# A minibinder against a GH114 TIM-barrel protein

The target was a glycoside-hydrolase family GH114 TIM-barrel domain-containing protein from Sphingobacterium cellulitidis.

Target sequence: MTATNYDVLIMDLYFTDGQSFNQEEVRQLKNKANGGKRLVISYMSIGEAEDYRSYWNPSWKQQKPTWLMEENPEWKGNYKVKYWDKEWQAIIYGNDKSYLKGILDSGYDGVYLDIIDAFNYFEDKQ

Starting binder: MKKIEVEILNLEKFGGKSVRFELDIESENPTDEEILKVLVKVFNQLADDGFDVVSSEEEMEKQFERLARRINEFLR

Here is the predicted structure of the unmutated complex.
Amino acid sequence: MTATNYDVLIMDLYFTDGQSFNQEEVRQLKNKANGGKRLVISYMSIGEAEDYRSYWNPSWKQQKPTWLMEENPEWKGNYKVKYWDKEWQAIIYGNDKSYLKGILDSGYDGVYLDIIDAFNYFEDKQ
Amino acid sequence: MKKIEVEILNLEKFGGKSVRFELDIESENPTDEEILKVLVKVFNQLADDGFDVVSSEEEMEKQFERLARRINEFLR
Repeated sequence: MTATNYDVLIMDLYFTDGQSFNQEEVRQLKNKANGGKRLVISYMSIGEAEDYRSYWNPSWKQQKPTWLMEENPEWKGNYKVKYWDKEWQAIIYGNDKSYLKGILDSGYDGVYLDIIDAFNYFEDKQ
Repeated sequence: MKKIEVEILNLEKFGGKSVRFELDIESENPTDEEILKVLVKVFNQLADDGFDVVSSEEEMEKQFERLARRINEFLR
């Protein structure tokens, strides 16, 4: 039997049940079935908050933080953010509770970033 | 030319579906960095949104510094 030998794997940090691969499981994912190596990449958005992520607080829909703006009409569950806000940035990186910390500590080779041109939303208001 | 096989596994953004595709890379022995650059290039050609990959706190900080430079003139 020949198993598939994908060279790159892109996946969410958490499953829908809120569990995640631990360090050893991520390390094992870096081995292809045939014994070769693969890149294991996670995913996150830095320009929109996603209401299905572990950092999401359900109360935000009624009492939005000042950095949390309107829902993206083209992507249900995705909310524009004032990406310069320090509270938003602290959710994303730079501390022991940030989303990026969880990805890096699990041993992922990197994270695929969505919405890296977040300034466009604000510049288009001009 | 080397073919690089990619799987997007059960990504919640895509409704939990998996997607599989190939990239063609000119190098016979591409480095991890070369593979990621081609991946980013292909995604940016297929979508209107910008994408990138980071692997460290320092690289993420550079992303936010880039964003800040672009918006500071707007917000002043």

All the structures and binding outcomes here came from computation, and none was measured.

## The binder's helices and strands

We begin with I35V and M60Y, one substitution in each binder helix. This variant ranked about level with the starting binder, which remained the parent sequence. V35 touched target L39 just as isoleucine had. M60 had sat among target M44, I46, I92, Y93, L100 and L113, and tyrosine kept this hydrophobic setting, apart from I92, while hydrogen-bonding to target Q89. Nearby, binder F64 lost target I92 and Y93, so gains and losses may have cancelled.

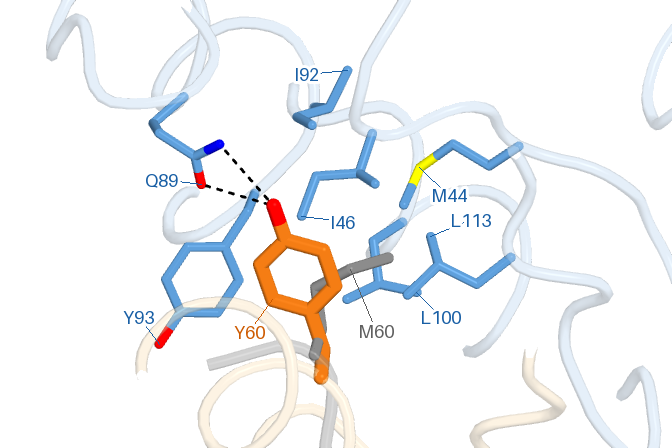
M60Y beside target M44, I46, Q89, I92, Y93, L100 and L113, with the old side chain gray, the new one orange and target residues blue. Only one of the repeated predictions is pictured each time, with dashes for its possible hydrogen bonds; some don't hold up in repeat predictions, and the text doesn't count them.

Next came I8V, V19I and V53I, one in each binder strand. The variant was predicted to bind more tightly and became the parent sequence. Position 8 still touched target I10, position 53 still touched target Y112, and position 19 made no lasting contact either way. Elsewhere, binder R66 gained a salt bridge to target D117, and binder D49 no longer sat near the like-charged target D114. Those changes may have helped, but no single substitution can take the credit.

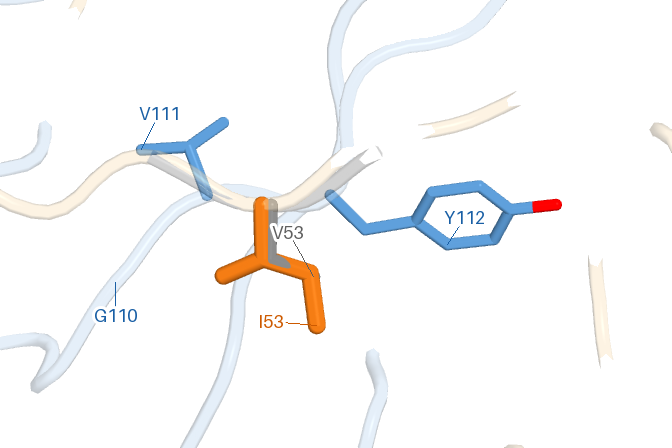
V53I with target G110, V111 and Y112.

## Around strand 3

D52S, S56G and R66N together ranked worse than the parent sequence. In strand 3, serine kept the backbone hydrogen bond to target L113 but lost aspartate's contact with target I116. Loop position 56 only grazed the target before and after. In helix 2, arginine had reached both the backbone of target I116 and the charge of target D117. The shorter, neutral asparagine reached neither, a plausible part of the cost.

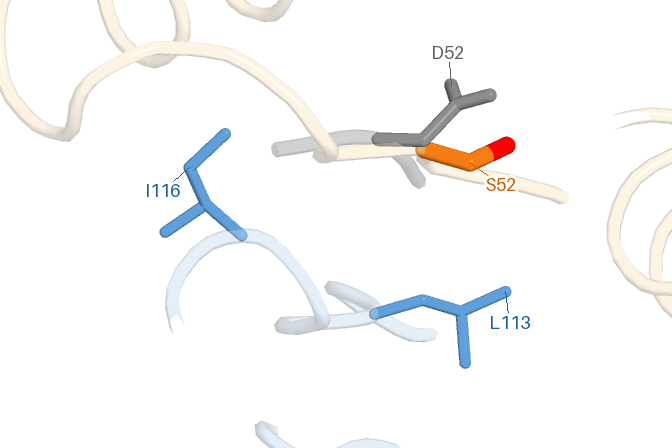
D52S with target L113 and I116.

V54N, on its own, was predicted to weaken binding. Valine had paired its backbone with target V111 and rested against target L113. Asparagine held neither contact, the binder shifted, and neighbouring D52 lost its backbone bond to target L113. A polar side chain with little preference for strands probably suited this hydrophobic pairing poorly.

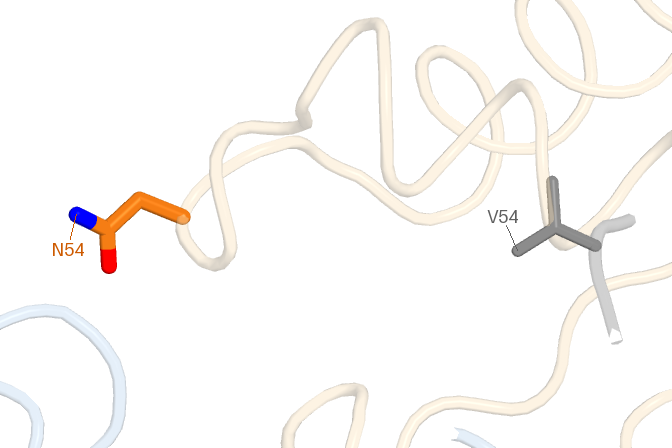
V54N, with the old binder laid onto the new pose.

With E5I, I53L and R66K, we had what was expected to be a weaker binder. In strand 1, position 5 kept its backbone bonds to target D7 and V8. Position 53 exchanged target Y112 for target I41. Lysine at 66 kept the positive charge but lost the bonds to target I116 and D117, suggesting that arginine's reach and branched head mattered beyond its charge.

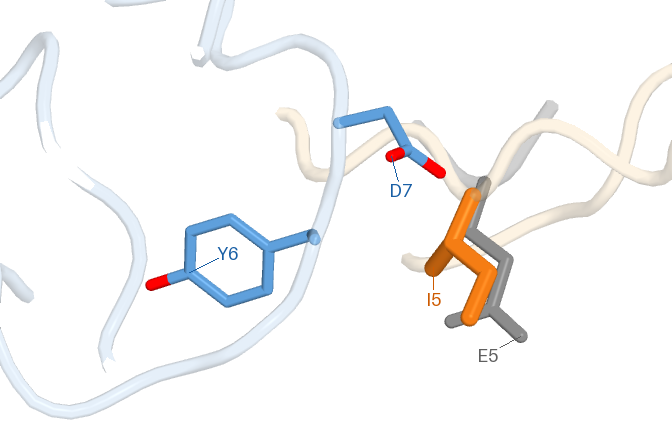
E5I with target Y6 and D7.

The variant carrying V54M and N72I also ranked worse. Methionine preserved the pairing with target V111 and the contact with target L113, while loop position 72 had no stable contact in either form. Binder Q63 lost target L113, however, and binder L36 lost target I41. Perhaps the longer, flexible side chain fitted less neatly than valine, though the two substitutions were not separated.

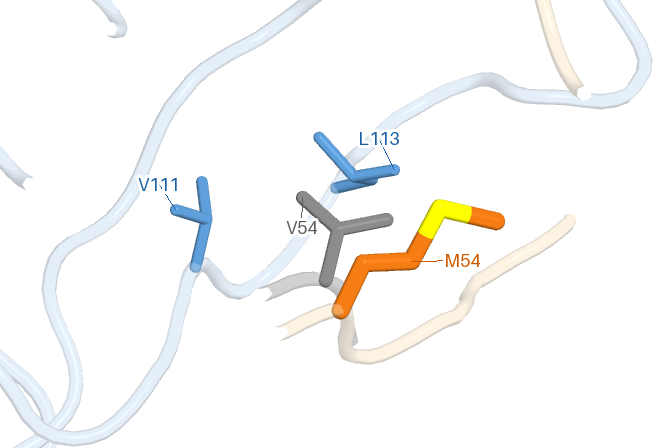
V54M with target V111 and L113.

E7K with L67V was predicted to bind more weakly. Lysine kept strand 1 paired with target V8 and I10 and added a contact with target L9, but binder R20 lost its hydrogen bond to target Y6. In helix 2, leucine had spanned target Y83 and F119, whereas the shorter valine reached only Y83. Binder R66 also lost its bond to target I116, so either substitution could have contributed.

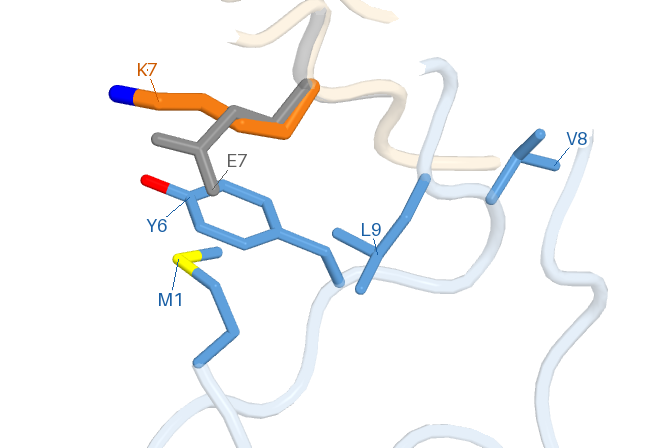
E7K with target M1, Y6, V8 and L9.

Pairing L36A with D52F gave a variant that ranked far worse. In helix 1, leucine had covered target L39 and I41, and alanine was too short to hold either. Phenylalanine at 52 kept aspartate's contacts with target L113 and I116 without finding a new partner. Lost hydrophobic packing is one likely cost, but the aromatic ring may have been another.

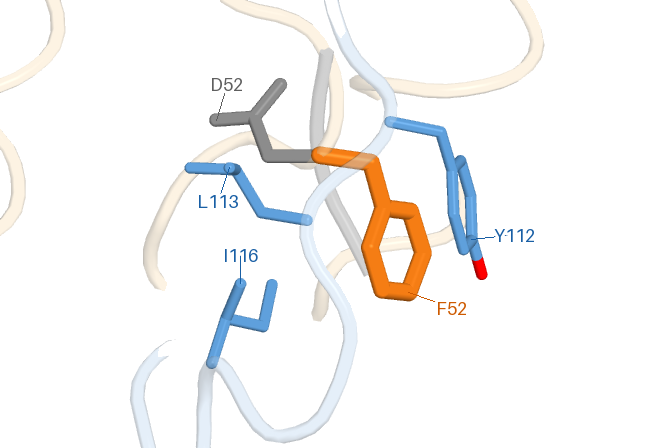
D52F with target Y112, L113 and I116.

## The binder's loops

G50E and I71P, both in loops, were together predicted to strengthen binding, and this variant became the parent sequence. Glycine had only brushed the target, while glutamate lay against target I116. Isoleucine at 71 had no persistent contact in the previous parent, while proline settled against target F119, F122 and E123. Its compact ring may have both covered this aromatic surface and steadied the end of helix 2. The gain came even though binder R66 lost its salt bridge to target D117.

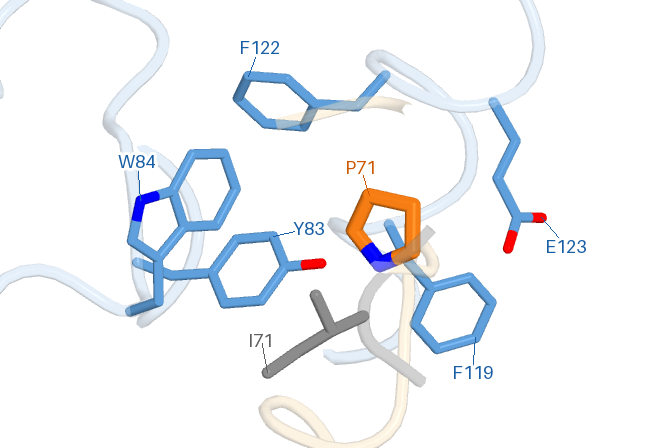
I71P with target Y83, W84, F119, F122 and E123.

S18P alone ranked better and was carried forward too. Neither serine nor proline made a lasting contact from this loop, so the effect was presumably indirect. Binder N10 gained a hydrogen bond to the backbone of target Y14, and binder K13 gained packing against target D114. Proline restricts the backbone, and it may have held the loop in a shape that presented those residues well.

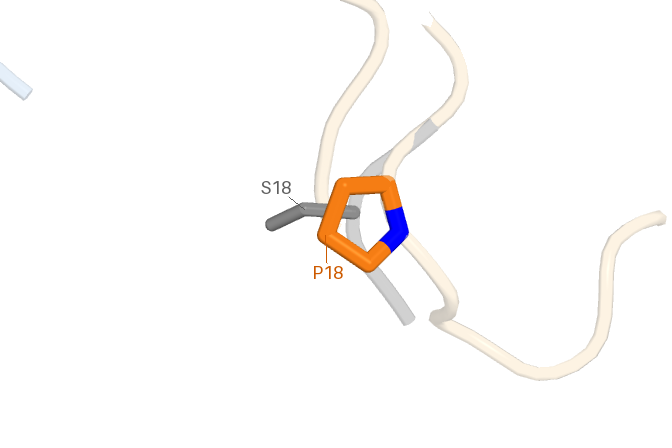
S18P in its binder loop.

## Along helix 2

The single substitution E57M was expected to make a weaker binder. Glutamate had hydrogen-bonded to the backbone of target G94. Methionine gave that up and lay against target Y93, L100 and K101, while binder M60 lost target I92 and binder I53 lost target Y112. Apparently the new packing did not repay the lost bond and the disturbance around it.

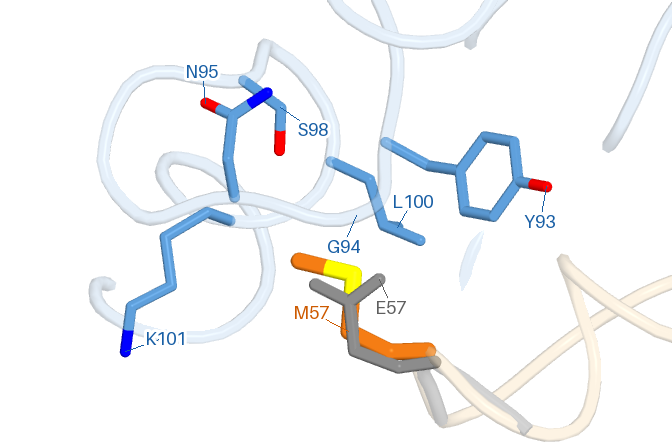
E57M with target Y93, G94, N95, S98, L100 and K101.

K3A, E61A and L67Y together were predicted to bind far more weakly. Position 3, in strand 1, scarcely met target D7 in either form. Alanine at 61 gave up most of the contact with target Y93. Leucine at 67 had fitted among target I46, Y83 and F119, but tyrosine left them for target I116, and binder M60 lost target I46 and I92. The ring may have been too bulky, although its effect was not isolated.

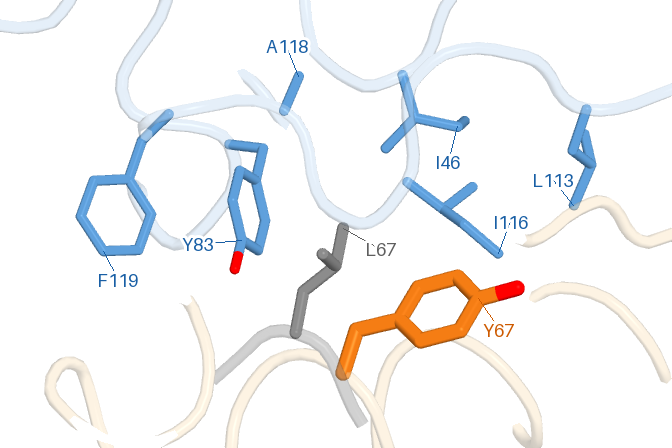
L67Y with target I46, Y83, L113, I116, A118 and F119.

R66M, by itself, ranked worse. Arginine had lain against target I116 and hydrogen-bonded to its backbone. Methionine is also long, but it cannot donate that bond, and it held no contact. Since this parent sequence already lacked the salt bridge to target D117, the result points to the interaction with I116 as valuable in itself.

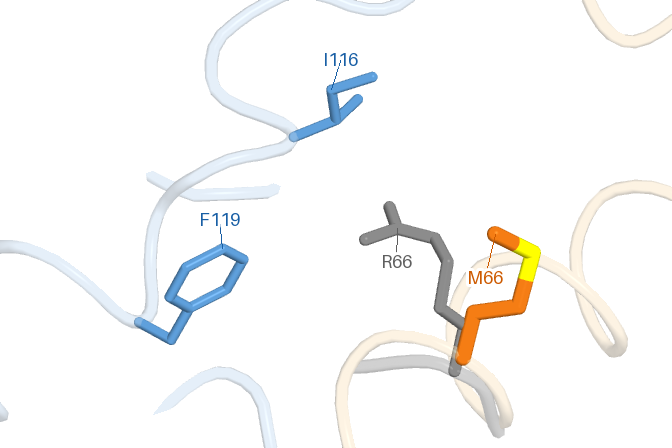
R66M with target I116 and F119.

Combining F64L with R66L was predicted to weaken binding greatly. Leucine at 66 lost target I116, as methionine had. Leucine at 64 still touched target I46, Q89, I92 and Y93, but binder M60 lost target I92. The larger drop suggests that phenylalanine filled its site better, though a particular cost of leucine at 66 cannot be excluded.

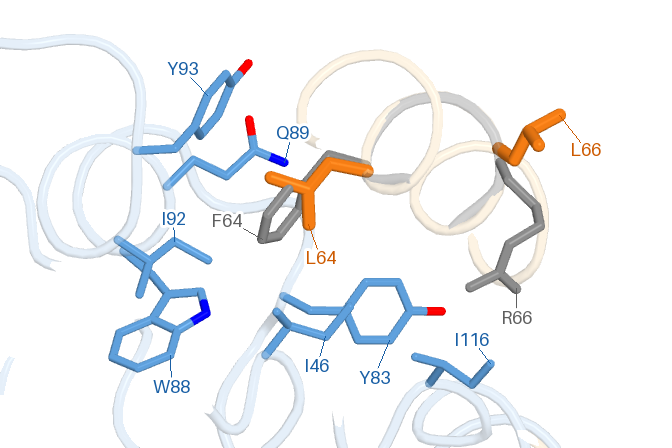
F64L and R66L with target I46, Y83, W88, Q89, I92, Y93 and I116.

E7K and L67V then returned, joined by R20K, and the variant ranked far worse. K7 again kept its strand pairing. In strand 2, lysine at 20 still touched target Y6 but lacked arginine's hydrogen bond. V67 retained target Y83 and F119 and traded target I46 for I115, while binder R66 came away from target I116. Both variants containing E7K and L67V had thus lost the same two hydrogen bonds, to target Y6 and I116.

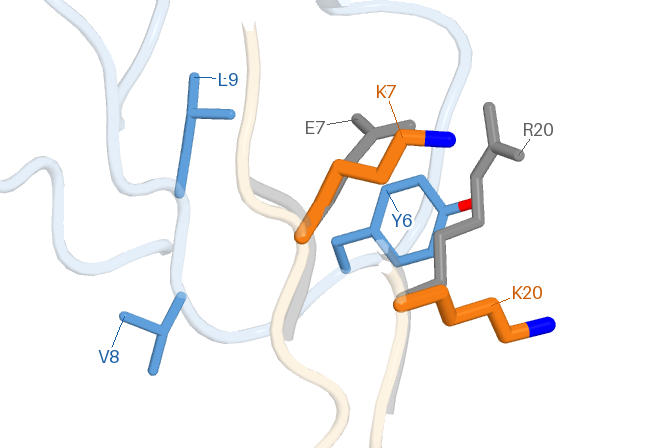
E7K and R20K with target Y6, V8 and L9.

## The loops, helix 2 and strand 3

L11I, E61N and R76H produced what was expected to be a much weaker binder. In the loop after strand 1, isoleucine kept target D12 and Y43 and added target M11. Asparagine at 61 kept target Y93 and gained a hydrogen bond to it. At the binder's tail, histidine lost arginine's contact with target W84, and elsewhere binder K13 and F51 lost their packing against target D114. These mixed changes did not clearly explain so large a drop.

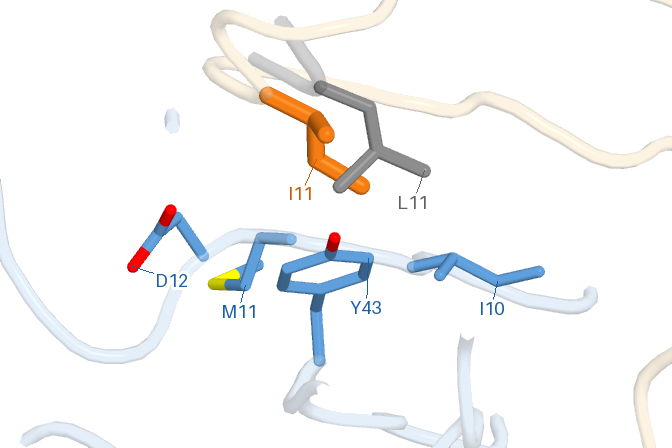
L11I with target I10, M11, D12 and Y43.

The combination of E5R, M60I and P71I ranked worse. Position 5 again kept its backbone bonds. Isoleucine at 60 held target Y93, L100 and L113 but lost target M44, I46 and I92, which the longer methionine and tyrosine had wholly or mostly reached. Restoring isoleucine at 71 kept target W84 but exchanged target F122 and E123 for Y83. Either change in packing could have contributed.

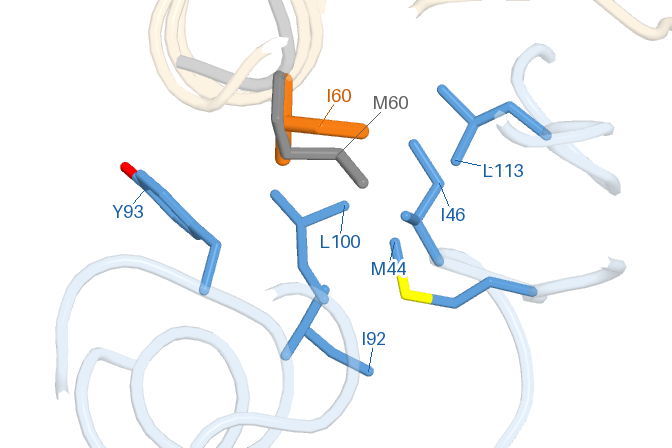
M60I with target M44, I46, I92, Y93, L100 and L113.

D52V alone was predicted to bind far more weakly. Valine kept the backbone bond to target L113 and even added packing against it. However, binder R66 lost target I116, and binder S55 lost its hydrogen bond to the backbone of target D109. Aspartate may have helped to position its neighbours, perhaps through attraction to R66. That would also fit the poorer variants with serine and phenylalanine here, although the contacts did not establish it.

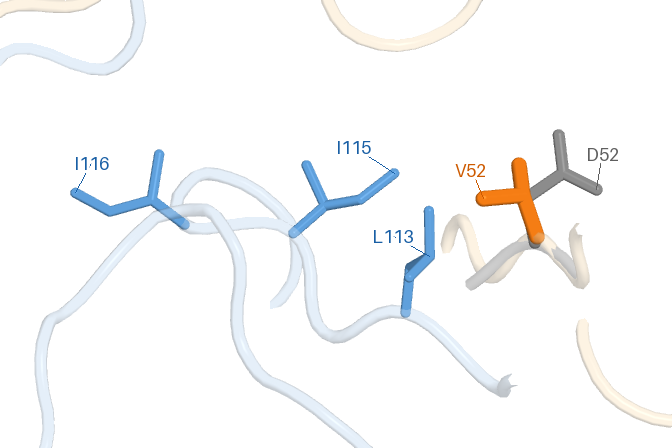
D52V with target L113, I115 and I116.

## The interface as a whole

The best design was the parent sequence established by S18P, carrying I8V, S18P, V19I, G50E, V53I and I71P. It ranked far better than the starting binder, and its interface was predicted with confidence.

Final binder: MKKIEVEVLNLEKFGGKPIRFELDIESENPTDEEILKVLVKVFNQLADDEFDIVSSEEEMEKQFERLARRPNEFLR

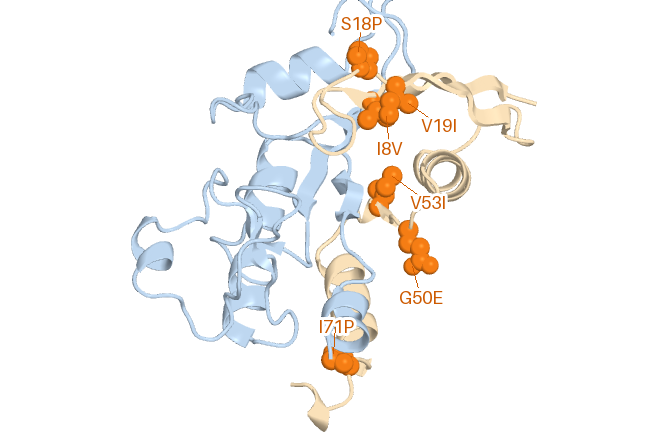
The final complex, with the target pale blue, the binder pale orange and the side chains that differ from the start shown as orange spheres.

So what did this target want? The predictions favored backbone pairing along two stretches: binder positions 5, 7 and 9 against target D7, V8 and I10, and binder 52 and 54 against target L113 and V111. The second stretch did best with aspartate at 52 and a compact, hydrophobic valine at 54.

They also favored well-fitted hydrophobic side chains. Binder L36 covered target L39 and I41, and binder I53 met target I41 and Y112. Binder M60, F64 and L67 filled the surface around target I46, Y83, I92, Y93 and F119. Most of the evidence for these came from combined substitutions.

Single substitutions supported arginine at binder 66 for the backbone of target I116, glutamate at 57 for the backbone of target G94, and proline at 18, away from the target. Proline at 71 and glutamate at 50 were favored as a pair.

The predictions argued against shortening the hydrophobic anchors, placing a bulky ring at 67 or putting asparagine at 54. Most clearly, they argued against replacing D52, E57 or R66 with hydrophobic residues, even when the replacement made new contacts.